# Side-chain swaps in a nanobody against D-alanyl carrier protein

The target is D-alanyl carrier protein from Arcobacteraceae.

Target sequence: MDIIERIKPLVEEIAFKKVEIDEPLYTSNLIDSMGTVDLAMMLEEEFNIKIDTRDIIESNFDSIEKLVNYIKSRI

Starting nanobody, numbered sequentially: QVQLQESGGGLVQAGGSLRLSCAASGSIFSASVMGWYRQAPGKQRELVAVIYREGTYYADSVKGRFTISRDNAKNTVYLQMDSLRPEDTAVYYCNARVYGDGPQDYWGQGTQVTVSS

Folding the sequences together gives this model.
């Protein structure tokens, strides 16, 4: 299964809506800070990786597209 | 109705230890991301630690000193607090967040932790 197809459902579960791949997440208030930490933990389990708290930043986490790029660099 | 029950707070000297417990209903426990938050007087509530299945996350201020864990048989999450400092003084709240019908937060009543110098 494609990485985007594994990430998108997790993001949409937290946001409780359909989310476009370039749609801002935290900066648009679509998810809050608690949701962002929860997403990181769900991604750790989904991809069996460890996400450093310093990587939980807008450039890595603020859209599905950014998350896909970040996860690709970590697997 | 009360869904989360904290215990284990108290007064302790700096350098000491406490263990907080948070008992949850089975349906909340199995469906949630659980964690601990704290609020000192005059400050905003801040994240301390979160646990989701086997994964954990800690605020930088508590890394290496605090440990979050869970006992699935007891539907209970623990926060082991070691090397306590006066700045750890706060009310500690257990939280569970469930994402079924949008994010729904459950909060405990809070338990006071006071660390004397």
């Amino acid at each position: 299964m494609d990485i985007i197809e594994r990430i998108k459902p997790l993001v949409e579960e937290i946001a409780f809506k359909k989310v476009e791949i370039d749609e801002p997440l935290y900066t648009s208030n679509l998810i809050d800070s608690m949701g962002t930490v929860d997403l990181a933990m769900m991604l750790e389990e989904e991809f069996n990786i460890k996400i450093d708290t310093r990587d939980i930043i807008e450039s890595n986490f603020d859209s599905i597209e950014k998350l896909v790029n970040y996860i690709k660099s970590r697997i | 109705q009360v869904q989360l029950q904290e215990s284990g707070g108290g007064l302790v000297q700096a350098g000491g230890s406490l263990r907080l417990s948070c008992a949850a209903s089975g349906s909340i426990f199995s469906a949630s991301v659980m964690g601990w938050y704290r609020q000192a007087p005059g400050k905003q509530r801040e994240l301390v630690a979160v646990i989701y299945r086997e994964g954990t996350y800690y605020a930088d201020s508590v890394k290496g000193r605090f440990t979050i864990s869970r006992d699935n048989a007891k539907n209970t999450v623990y926060l082991q607090m070691d090397s306590l400092r006066p700045e750890d003084t706060a009310v500690y709240y257990c939280n569970a967040r469930v994402y079924g019908d949008g994010p729904q937060d459950y909060w405990g009543q809070g338990t006071q932790v006071t660390v004397s110098s």

All structures and binding changes here are computed predictions, not measurements.

## Round 1: Tyr57 to Ala, Tyr99 to Phe

What happens when the binder loses a ring in CDR2 and a hydroxyl in CDR3?

Prediction: The variant comes out far behind its parent, the starting design. Tyr57 rests against target Val37, Met41 and Thr53, while Tyr99 hydrogen-bonds to target Asp38. The variant cannot be placed reliably, and either loss could be responsible.

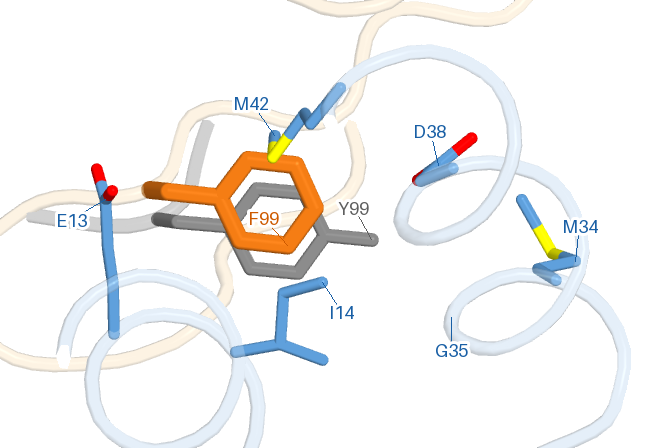
Tyr99 to Phe on the parent's pose, with the old side chain gray, the new one orange and target residues, including Ile14 and Asp38, blue. Dashes in these pictures mark polar contacts in a single prediction; the text follows the consensus of the predictions, so the two can differ.

## Round 2: Arg97 to Lys

How does a different positive side chain fare in CDR3?

Prediction: Computed binding drops sharply. Arg97 forms a salt bridge with target Asp32 and lies against Met34, whereas the lysine variant has no dependable pose. Charge alone seems insufficient, so arginine's reach or flat guanidinium group may matter.

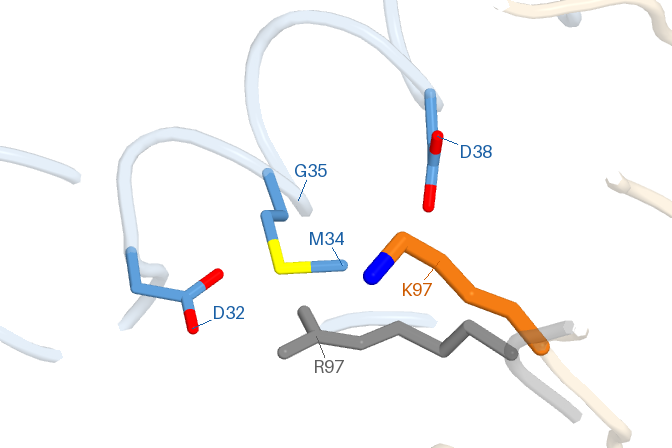
Arg97 to Lys on the parent's pose, beside target Asp32 and Met34.

## Round 3: Val33 to Phe

What does a larger, aromatic residue do in CDR1?

Prediction: Predicted affinity rises greatly, and this variant becomes the parent. Val33 contacts only target Asp38; Phe33 keeps that contact and reaches Met41 and Met42. Flexible methionines fit well around aromatic rings, which probably explains the gain.

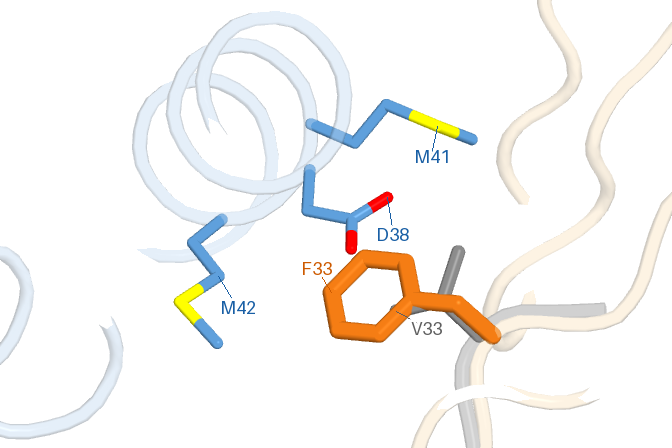
Val33 to Phe beside target Asp38, Met41 and Met42.

## Round 4: Arg53 to Asn, Arg97 to His

What if arginines in CDR2 and CDR3 become shorter polar residues?

Prediction: The pair is predicted to be strongly deleterious. In this parent, Arg53 makes a salt bridge with target Glu45, and Arg97 touches target Met34. The variant's placement is uncertain, but less reach and positive charge may suit this acidic surface poorly.

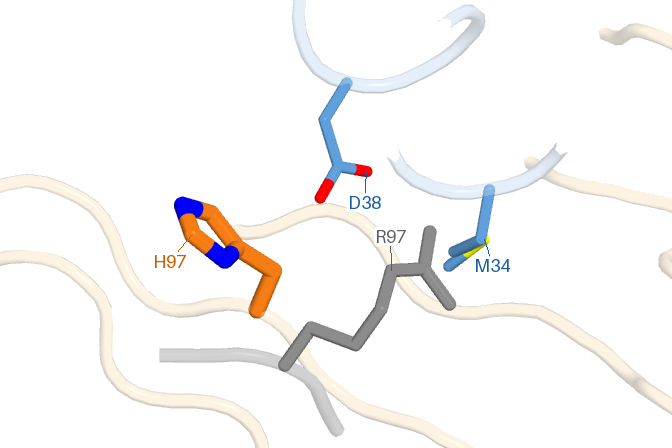
Arg97 to His beside target Met34 and Asp38.

## Round 5: Tyr57 to Gly, Tyr99 to Asp

How does the design respond when one tyrosine loses its side chain and another turns acidic?

Prediction: Computed binding goes far down. The swaps remove rings covering target Val37 and Met41 on one side and Ile14 and Met42 on the other, leaving no trustworthy pose. Asp99 might also repel target Glu13 and Asp38.

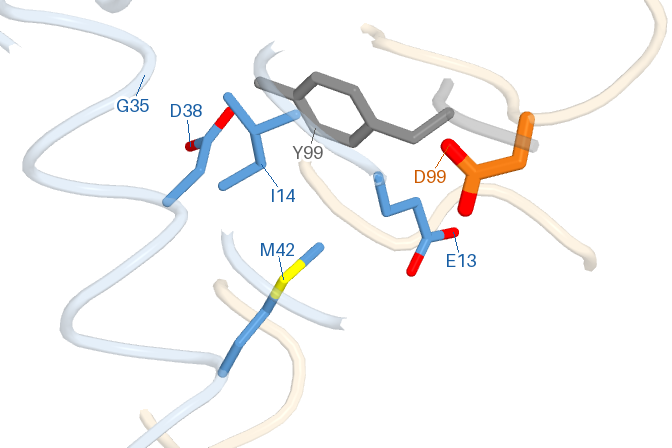
Tyr99 to Asp on the parent's pose, near target Glu13, Ile14 and Asp38.

## Round 6: Tyr52 to Ala

What follows from trimming this CDR2 side chain to a methyl group?

Prediction: Predicted affinity falls steeply. Tyr52 sits against target Met41, which alanine only grazes. Binder Arg53 also loses its packing against target Glu45, as does binder Tyr99 against target Glu13, suggesting that the ring steadies the wider interface.

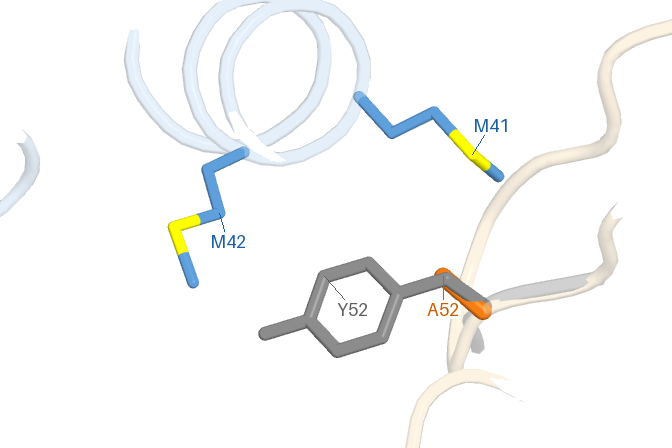
Tyr52 to Ala beside target Met41 and Met42.

## Round 7: Pro103 to Ala

What does replacing the CDR3 proline do?

Prediction: The variant comes out behind in the prediction. Pro103 brushes target Ile14 and Phe16, while alanine makes no lasting contact. Proline restricts the backbone, so it may also help shape the loop.

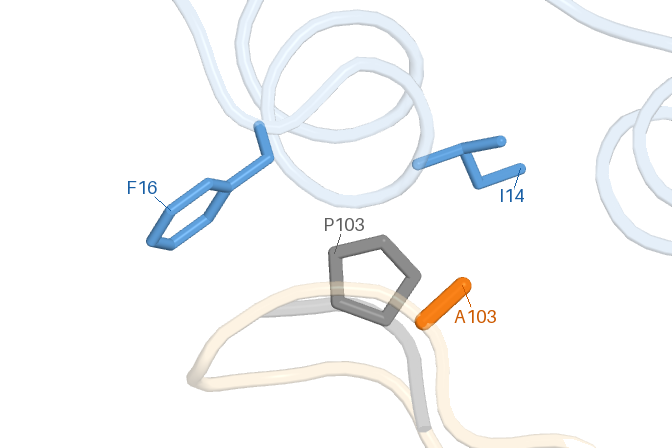
Pro103 to Ala near target Ile14 and Phe16.

## Round 8: Phe33 to Gly, Tyr52 to Phe

What if CDR1 gives up its ring at 33 and CDR2 a hydroxyl?

Prediction: Modelled binding falls a long way. Both parent residues touch target Met41, and the variant has no reliable placement. Removing Phe33 is the likelier cause given round 3, though the swaps are not separated.

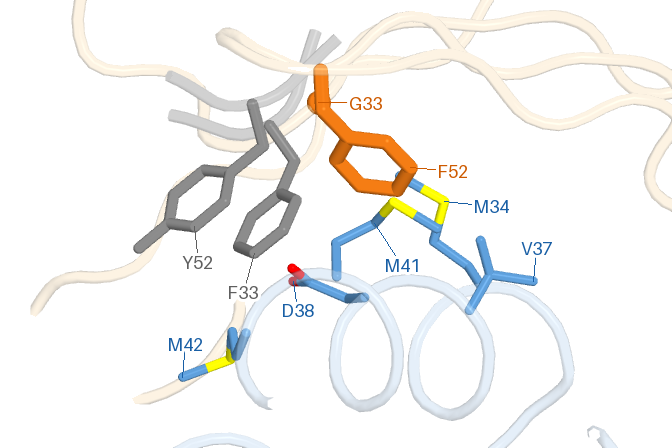
Phe33 to Gly and Tyr52 to Phe near target Asp38, Met41 and Met42.

## Round 9: Asn95 to Thr, Gly100 to Leu

How do two branched side chains fare in CDR3?

Prediction: The pair is predicted to be about neutral, and the parent stays. Faint contacts vanish, from Asn95 to target Met34 and from Gly100 to target Glu13 and Phe16. Binder Asp101 settles against target Phe16 while binder Trp107 leaves target Met34, changes that may cancel.

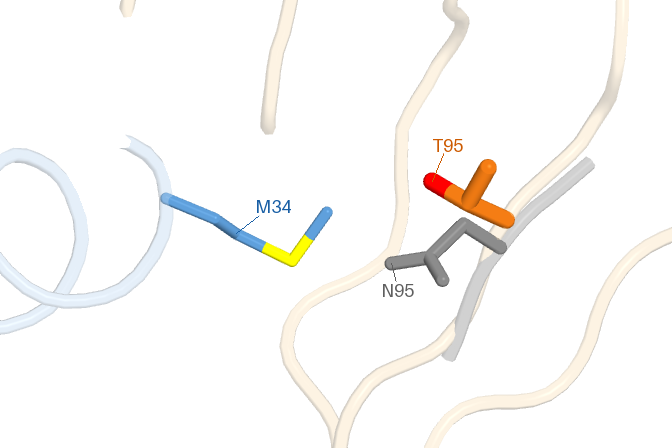
Asn95 to Thr near target Met34.

## Round 10: Phe33 to His, Tyr99 to Phe

What happens when a CDR1 ring becomes more polar and a CDR3 ring less so?

Prediction: The design lands far behind in the prediction, without a dependable pose. Histidine may suit target Met41 and Met42 less well, and Phe99 cannot hydrogen-bond to target Asp38 through its side chain. Either could contribute.

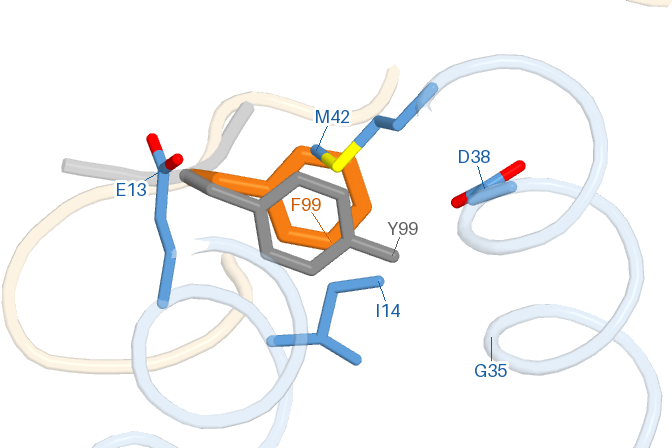
Tyr99 to Phe on the parent's pose, near target Ile14, Asp38 and Met42.

## Round 11: Tyr99 to Lys, Pro103 to Glu

What comes of adding opposite charges to CDR3?

Prediction: Expected affinity drops heavily. Tyr99 lies against target Ile14 and Met42, and Pro103 skims target Ile14 and Phe16. Charged groups probably fit this greasy patch poorly, although the variant's pose is too uncertain to show it.

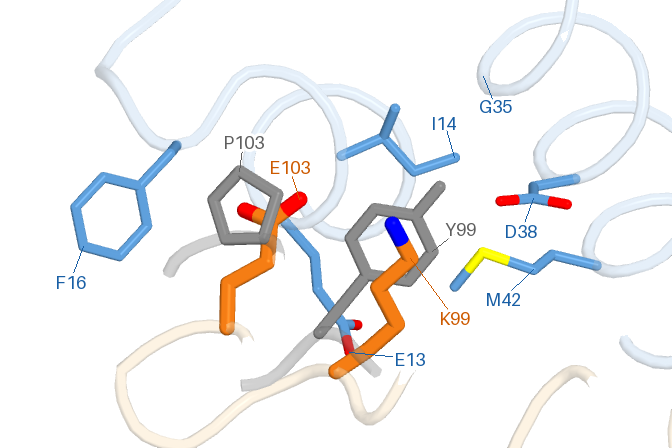
Tyr99 to Lys and Pro103 to Glu near target Ile14, Phe16 and Asp38.

## Round 12: Tyr52 to Ile, Arg53 to Leu

How does CDR2 do with two aliphatic neighbours?

Prediction: Computed binding is much weaker. The ring against target Met41 and the charge paired with target Glu45 both go, and no convincing pose emerges. Hydrophobic character alone apparently cannot replace the pair.

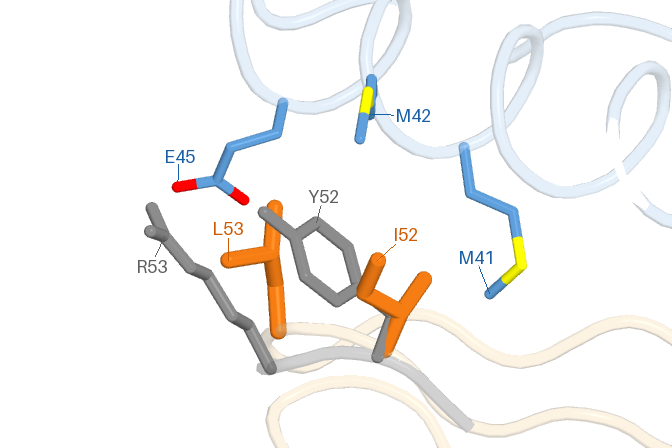
Tyr52 to Ile and Arg53 to Leu on the parent's pose, near target Met41 and Glu45.

## Round 13: Tyr52 to Leu, Pro103 to Ala

What if leucine in CDR2 accompanies alanine in CDR3?

Prediction: The combination is predicted to be highly deleterious, and its placement is unreliable. Pro103 to Ala alone costs less, so leucine probably adds to the loss, perhaps by fitting target Met41 less well than a flat ring.

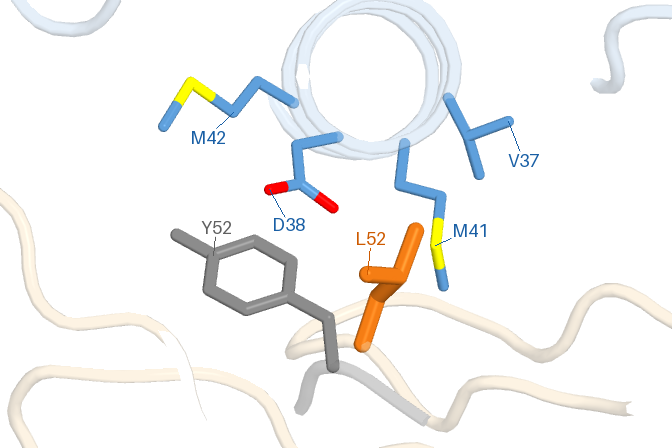
Tyr52 to Leu on the parent's pose, near target Met41 and Met42.

## Round 14: Arg53 to Lys, Tyr57 to Phe

What do two conservative swaps in CDR2 bring?

Prediction: Computed binding goes up, and both swaps enter the parent. Lys53 still touches target Glu45 but lacks the salt bridge. Phe57 keeps target Val37, Met41 and Thr53 and adds Ile56, a largely nonpolar patch that may prefer a ring without a hydroxyl. Binder Leu47 also meets target Val37, and binder Thr56 gains a backbone hydrogen bond to target Lys50. Neither swap can be credited alone.

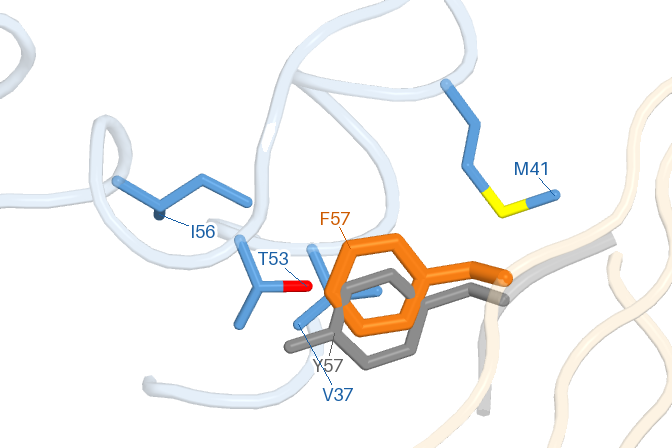
Tyr57 to Phe beside target Val37, Met41, Thr53 and Ile56.

## Round 15: Tyr99 to Leu

How does an aliphatic residue compare with tyrosine here in CDR3?

Prediction: Predicted affinity falls sharply. Leu99 touches target Glu13 but gives up the contact with Ile14 and the hydrogen bond to Asp38. Binder Arg97 switches its salt bridge from target Asp32 to Asp38, and binder Phe57 loses target Ile56. Tyrosine thus appears to anchor contacts well beyond its own.

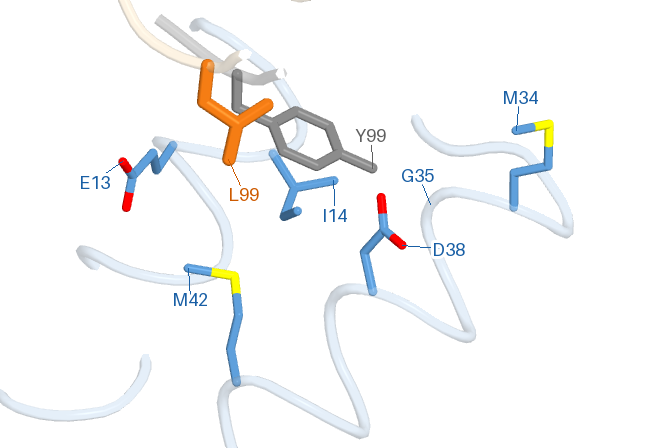
Tyr99 to Leu beside target Glu13, Ile14 and Asp38.

## Round 16: Phe29 to Ser, Gly55 to Arg

What happens with a smaller residue in CDR1 and a long, positive one in CDR2?

Prediction: The variant comes out ahead in the prediction and becomes the parent. Gly55 scarcely reaches target Met41. Arg55 lies along target Glu44, forms a salt bridge with Glu45, and hydrogen-bonds to Asn48 and the backbones of Glu44 and Ile49. Binder Arg97 adds a salt bridge to target Asp38, though binder Thr56 loses its hydrogen bond. Position 29 makes no stable contact before or after, so Arg55 is the likelier contributor, but it is not tested alone.

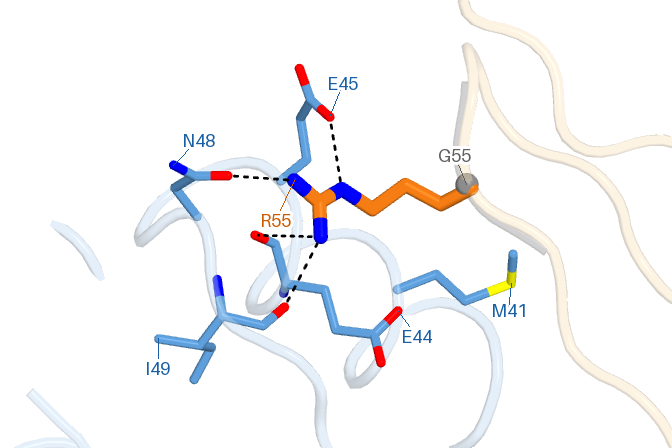
Gly55 to Arg beside target Glu44, Glu45, Asn48 and Ile49.

## Round 17: Arg97 to His, Asp101 to Glu

What if CDR3 takes an imidazole ring and a longer acid?

Prediction: Computed binding goes down, so the parent stays. His97 keeps target Met34 and hydrogen-bonds to Asp38, but the salt bridges to Asp32 and Asp38 disappear, which probably explains the decline. Binder residue 101 only grazes target Phe16 in either form.

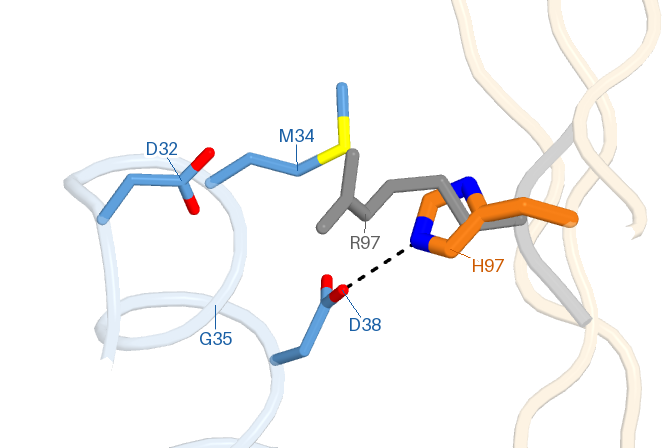
Arg97 to His beside target Asp32, Met34 and Asp38.

## What does this target want from a binder?

The best design comes from round 16 and is far ahead of the start in the prediction. It carries Phe29 to Ser, Val33 to Phe, Arg53 to Lys, Gly55 to Arg and Tyr57 to Phe.

Final sequence: QVQLQESGGGLVQAGGSLRLSCAASGSISSASFMGWYRQAPGKQRELVAVIYKERTFYADSVKGRFTISRDNAKNTVYLQMDSLRPEDTAVYYCNARVYGDGPQDYWGQGTQVTVSS

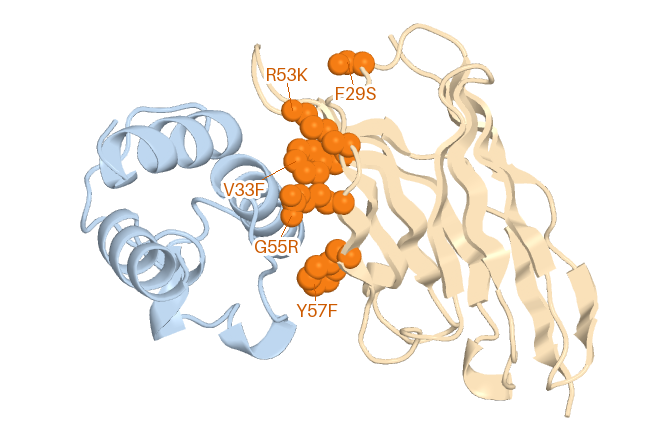
The final complex, with the target pale blue, the binder pale orange and side chains that differ from the start as orange spheres.

The predictions favor aromatic rings over the target's methionine-rich helix. Binder Phe33, Tyr52 and Phe57 surround target Met41, while framework Tyr37 and Trp107 cover target Met34. Binder Tyr99 combines packing against target Ile14 and Met42 with a hydrogen bond to Asp38, and binder Pro103 meets target Phe16.

Around this core, they favor long, positive side chains: Arg97 facing target Asp32 and Asp38, and probably Arg55 facing target Glu45. They argue against removing the rings at binder positions 33, 52, 57 and 99, or replacing Arg97 or Pro103, although some of that evidence comes from paired swaps.